Minibinder variants against a flavin reductase like domain-containing protein

The target is a flavin reductase like domain-containing protein from Pseudomonadota.

Target sequence: MDSVAFRQALGQFATGVCVVTVNDANLGPIATTVNSFSSVSLDPALVLWSIQNASDHFSVYTECEHFGISVLNADQADISGHYAKRGEHQALTEHFSTGPSGEPQLLNALAHFSCVTHAVHPGGDHHIIVGEVQAFESAEAEPLIFFAGGYRGVS

Starting binder sequence: DLRLEREVRRLLGEMIAKIKRAFEKKDYDEAAKVLSRYSRRIRQVIAKIKDKRIRRKMMRLYRRANLYFMDEIFEKAGDNIIDIFN

All structures and outcomes here come from prediction rather than measurement.

(1) The mutation is D to N at position 71, in binder helix 3, where the aspartate hydrogen-bonds to the backbone of target Y151. This variant is predicted to bind far better than the starting design and becomes the parent for subsequent mutations. N71 keeps the hydrogen bond and also packs against Y151. A neutral amide probably costs less to bury there than a carboxylate.

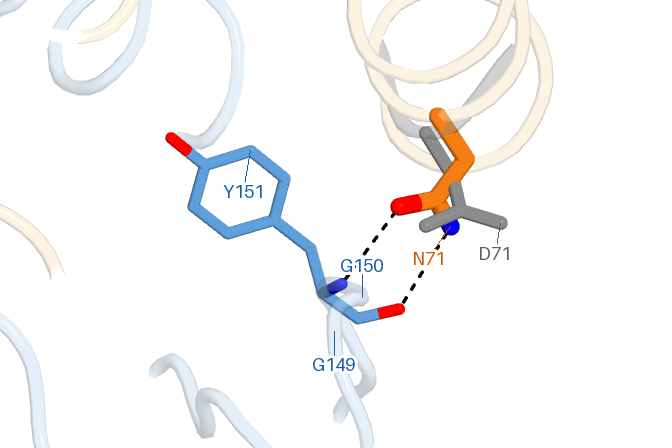
D to N at position 71 beside target G150 and Y151, with the old side chain gray, the new one orange and target residues blue. Only one of the repeated predictions is pictured each time, with dashes for its possible hydrogen bonds; the discussion ignores those that don't recur across predictions.

(2) R to N at position 63, in helix 3, replaces an arginine that touches target A74 and forms salt bridges with D75 and E142. With this mutation, the complex is expected to be far less stable, so the parent stays. No reliable binding pose emerges. Asparagine presumably lacks the reach and charge to engage both carboxylates.

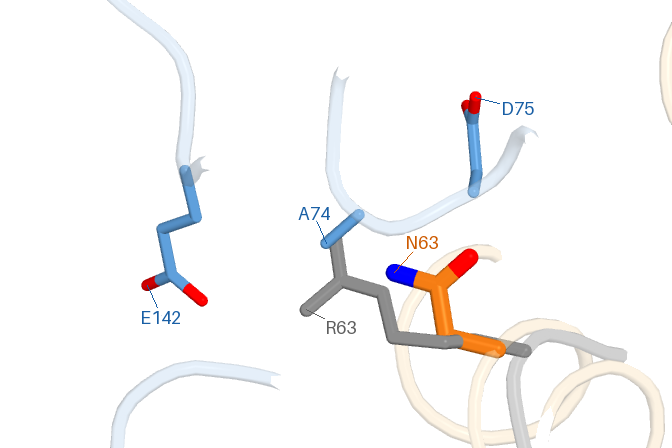
R to N at position 63, with target A74, D75 and E142.

(3) I to V at position 84 shortens a residue in the binder's C-terminal loop that rests on target T33. The prediction is no real gain or loss, and the parent is retained. V84 touches target T33 and A84, while binder D83 gains a salt bridge to target R86. The extra methyl group of isoleucine appears dispensable.

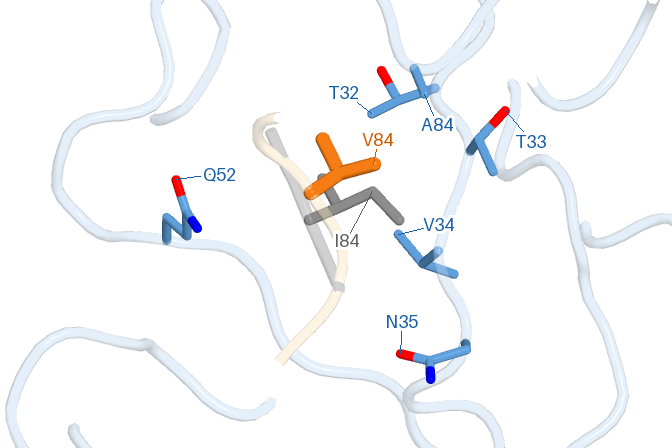
I to V at position 84, with target T33 and A84.

(4) This variant combines R to H at position 43 (helix 2) and M to N at position 70 (helix 3). R43 pairs with target D78, and M70 lies against target A77, G81 and Y151. Predicted binding suffers greatly, and neither mutation is kept. The binder cannot be placed with confidence. Losing a charge pair, making a nonpolar contact polar, or both could be responsible.

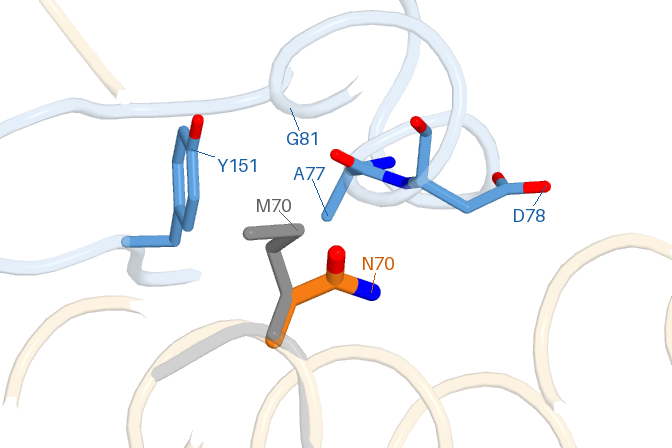
M to N at position 70, with target A77, G81 and Y151.

(5) The mutations are D to E at position 29 and L to S at position 35, both in helix 2, and N to L at position 71. D29 forms a salt bridge with target K85, L35 touches target D78, and N71 packs and hydrogen-bonds at target Y151. The computed effect is a large reduction in binding, so the parent stands. The pose is uncertain. Serine offers less packing surface and leucine cannot make a side-chain hydrogen bond, but no single cause is isolated.

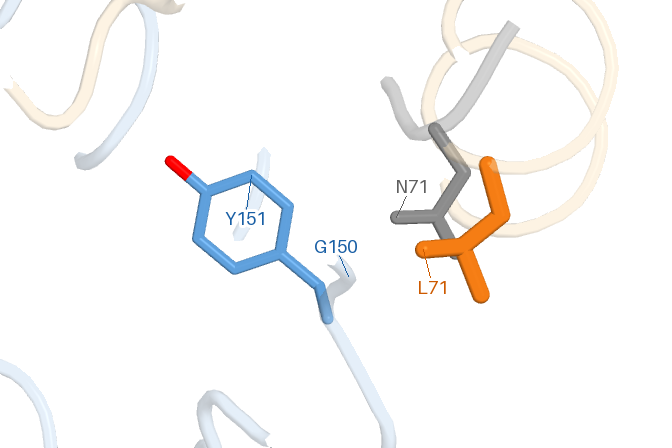
N to L at position 71, laid onto the parent's pose, with target G150 and Y151.

(6) N to T at position 66, in helix 3, replaces an amide that hydrogen-bonds to the backbone of target A77 and D78 and to the D78 side chain. This variant is predicted to bind worse and is set aside. T66 only grazes A77, and binder L35 loses its contact with D78. The shorter, branched threonine probably cannot reproduce the hydrogen-bond network.

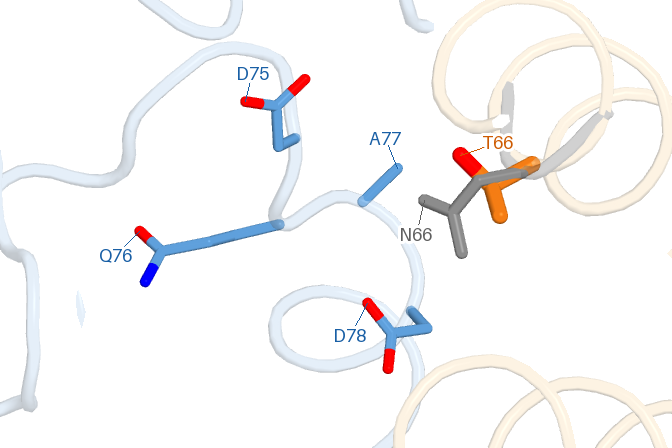
N to T at position 66, with target A77 and D78.

(7) L to E at position 35 changes only the leucine resting on target D78. With glutamate there, the modelled complex is far less stable, and the parent remains. No dependable pose is found. Repulsion from D78 and loss of hydrophobic packing are both plausible, and the latter would also apply to serine in variant 5.

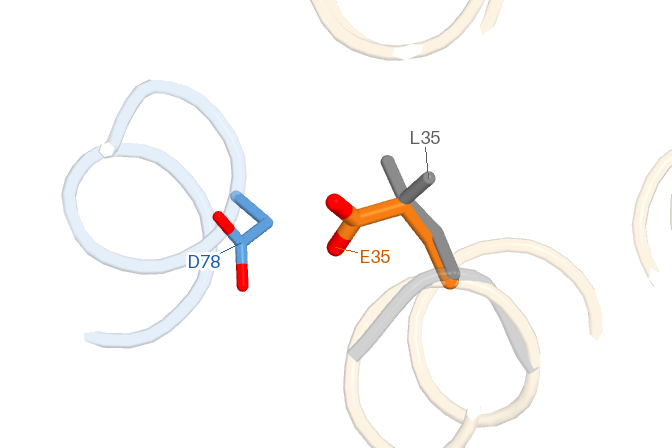
L to E at position 35, laid onto the parent's pose, with target D78.

(8) N to L at position 66 accompanies I to P at position 84 and F to P at position 85. N66 hydrogen-bonds to target A77 and D78, and I84 touches target T33. F85, also in the loop, contacts target T33, N35, F146 and Y151, and its backbone bonds to R7. The variant is dropped, with far weaker predicted binding. L66 packs against target D75, A77 and D78 without hydrogen bonds, P84 skims target R7, and P85 meets target V34, N35 and F146. Binder L35, M70 and F74 each lose a contact. Missing hydrogen bonds and a proline-constrained loop may both contribute.

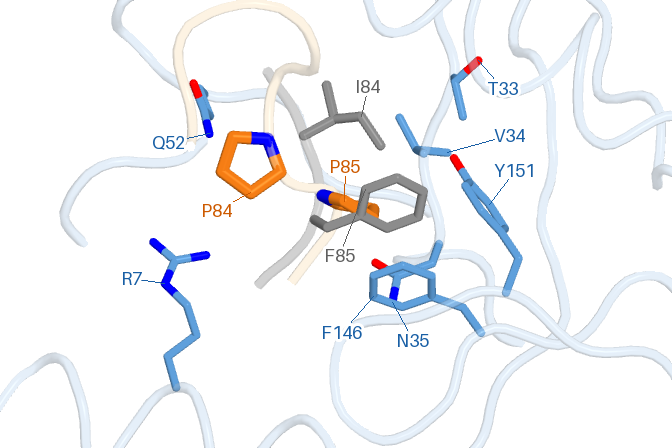
I to P at position 84 and F to P at position 85, with target R7, T33, N35, F146 and Y151.

(9) The loop receives I to F at position 82 and F to L at position 85. I82 scarcely reaches target A84, whereas F85 sits among target T33, N35, F146 and Y151. Predicted binding improves, making this the parent. F82 covers target G81, A84 and K85, and its backbone bonds to R86. L85 contacts target T33, V34, F146 and Y151. Binder D83 gains a salt bridge to target R86, and binder N86 a backbone hydrogen bond to target N35. The ring at 82 may fill unused space, although the two mutations are not separated.

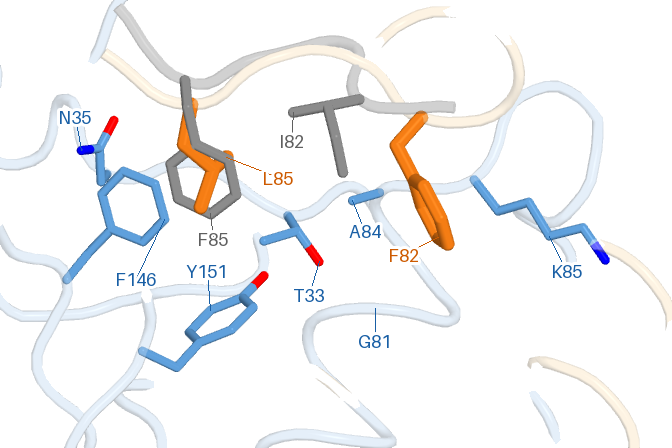
I to F at position 82 and F to L at position 85, with target T33, G81, A84, K85, F146 and Y151.

(10) The mutations are A to F at position 32 (helix 2), I to L at position 81 (loop) and L to F at position 85. A32 brushes target K85, I81 touches K85 and pairs backbones with target R86, and L85 has the contacts just described. Relative to the parent, the computed effect is an improvement, and all three carry forward. F32 spreads over target G81, H82 and K85, and L81 keeps the isoleucine's contacts. F85 trades target V34 for N35, while binder N86 loses its bond to N35. Added packing at 32 is a plausible but unisolated contributor.

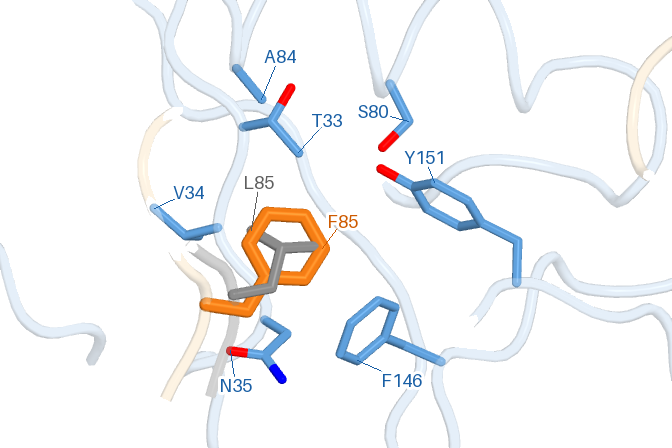
L to F at position 85, with target T33, V34, N35, F146 and Y151.

(11) S to R at position 39 (helix 2) is paired with R to H at position 63. S39 touches target D78, and R63 bridges target D75 and E142. This variant is predicted to bind far worse and is discarded. R39 forms a salt bridge with D78, binder R43 switches from D78 to D75, and binder M59 and Y62 each lose an interaction with D75. H63 hydrogen-bonds to D75 but makes neither salt bridge. That loss is a likely factor given variant 2, though the rearrangement around R39 may also matter.

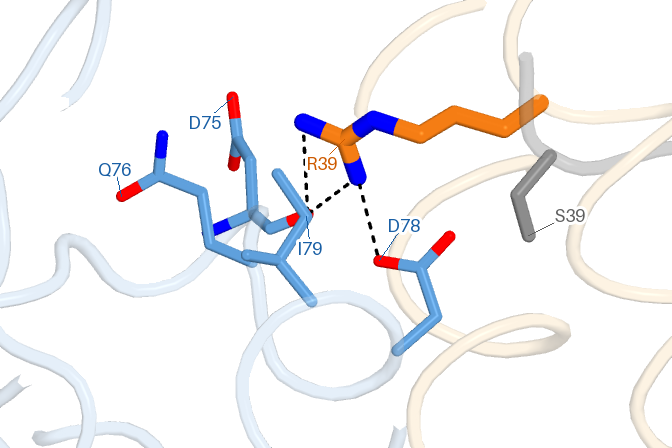
S to R at position 39, with target D75, D78 and I79.

(12) This variant carries F to K at position 32, L to H at position 35 and F to W at position 85. On the target, F32 covers G81, H82 and K85, L35 meets D78, and F85 contacts T33, N35, F146 and Y151. The complex is expected to be much less stable, leaving the parent in place. No trustworthy pose is available to explain this. Lysine might repel target K85, histidine might pack poorly, and tryptophan might be too large.

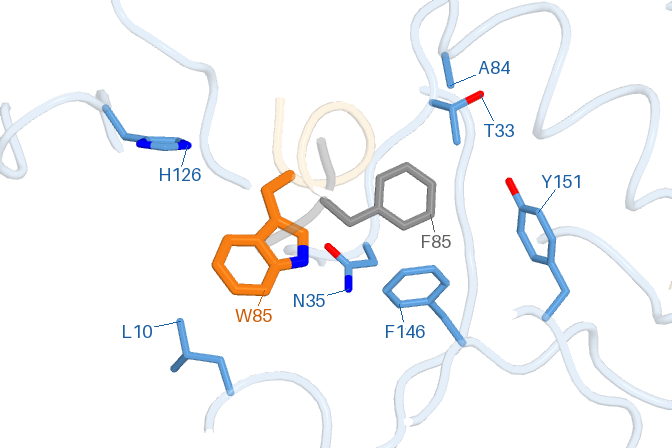
F to W at position 85, with target T33, N35, F146 and Y151.

(13) R to Q at position 40, in helix 2, replaces an arginine that packs against target E94 and forms a salt bridge with it. The variant is kept as the parent, with better predicted binding. Q40 still touches E94, without the charge pair. The contacts do not explain the gain.

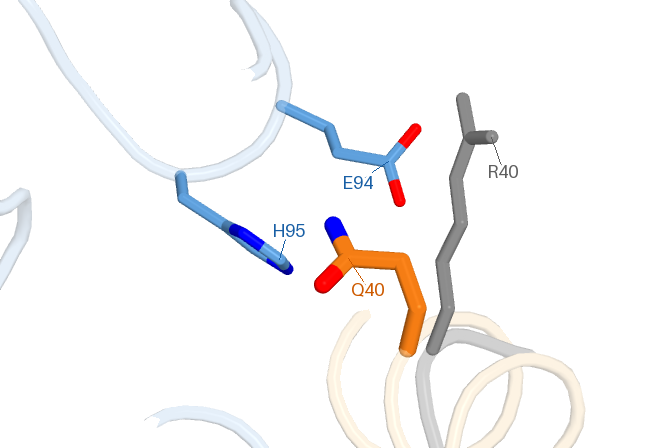
R to Q at position 40, with target E94 and H95.

(14) The mutations are M to Y at position 59 (helix 3) and D to H at position 83 (loop). M59 rests on target D75, while D83 pairs backbones with target A84 and forms a salt bridge with R86. Predicted binding is essentially unaffected, and the parent stays. Y59 hardly contacts D75. H83 keeps the backbone bond and both packs against and hydrogen-bonds to R86, which gains a salt bridge from binder D79. These exchanges may roughly cancel.

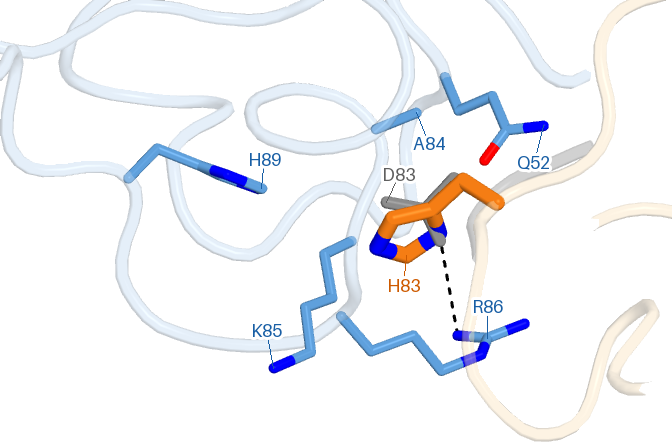
D to H at position 83, with target A84 and R86.

(15) F to L at position 32 joins L to E at position 67 (helix 3) and N to D at position 71. On the target, F32 covers G81, H82 and K85, L67 lies on Y151 and R152, and N71 engages G150 and Y151. The modelled effect is a large reduction in binding, and none is retained. L32 touches only K85. E67 leaves Y151, keeps R152 and bonds to the backbone of target G153, while D71 preserves the asparagine's contacts. Negative charge near Y151 may be costly, consistent with variant 1, as may the reduced packing.

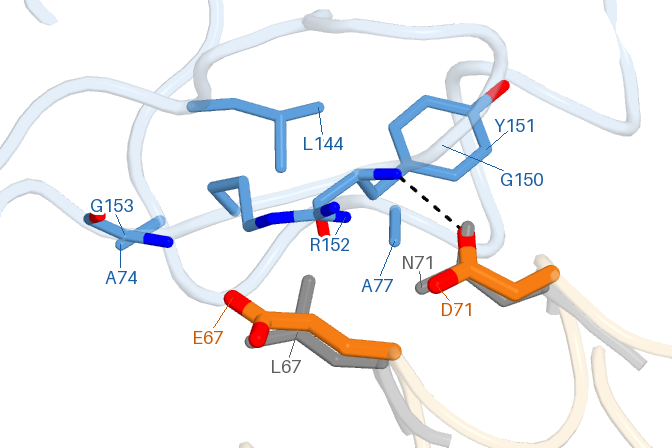
L to E at position 67 and N to D at position 71, with target G150, Y151, R152 and G153.

(16) The mutations are M to R at position 59, F to M at position 74 (helix 3) and N to E at position 80 (loop). M59 touches target D75, F74 touches target F146, and N80 only just reaches target R86. Predicted binding improves, and all three are kept. R59 packs against D75, M74 lies on target Y151, and the E80 backbone bonds to R86. Better charge complementarity may help, although neither new charge forms a salt bridge and no mutation is tested alone.

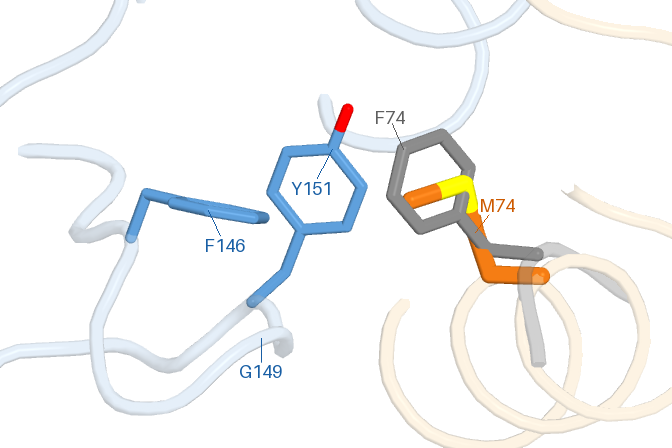
F to M at position 74, with target F146 and Y151.

Variant 16 is the best design overall, with a confidently modelled interface and far better predicted binding than the start. It differs from the start by F32, Q40, R59, N71, M74, E80, L81 and F82.

Final binder sequence: DLRLEREVRRLLGEMIAKIKRAFEKKDYDEAFKVLSRYSQRIRQVIAKIKDKRIRRKMRRLYRRANLYFMNEIMEKAGDELFDIFN

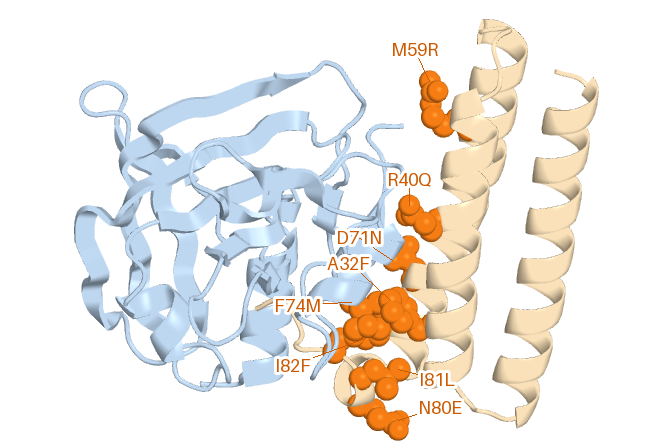
The final complex, with the target pale blue, the binder pale orange and side chains that differ from the start as orange spheres.

At the target's acidic patch of D75, D78 and E142, the predictions favor a long cation at binder position 63, a hydrogen-bonding amide at 66 and a hydrophobic leucine at 35. They also favor neutral amides at 71, beside target Y151, and at 40, beside target E94. Single mutations support each of these preferences.

Combined mutations suggest, less firmly, arginine at 43, nonpolar side chains at 67, 70 and 74 around target Y151, and aromatic rings at 32 and 82 over target G81 and K85. Position 85 accepts phenylalanine or leucine against target T33 and F146, while the preceding loop holds target A84 and R86 largely through its backbone. The predictions disfavor acids at 35 or 71, shorter neutral residues at 63 and, tentatively, an acid at 67 or prolines at 84 and 85.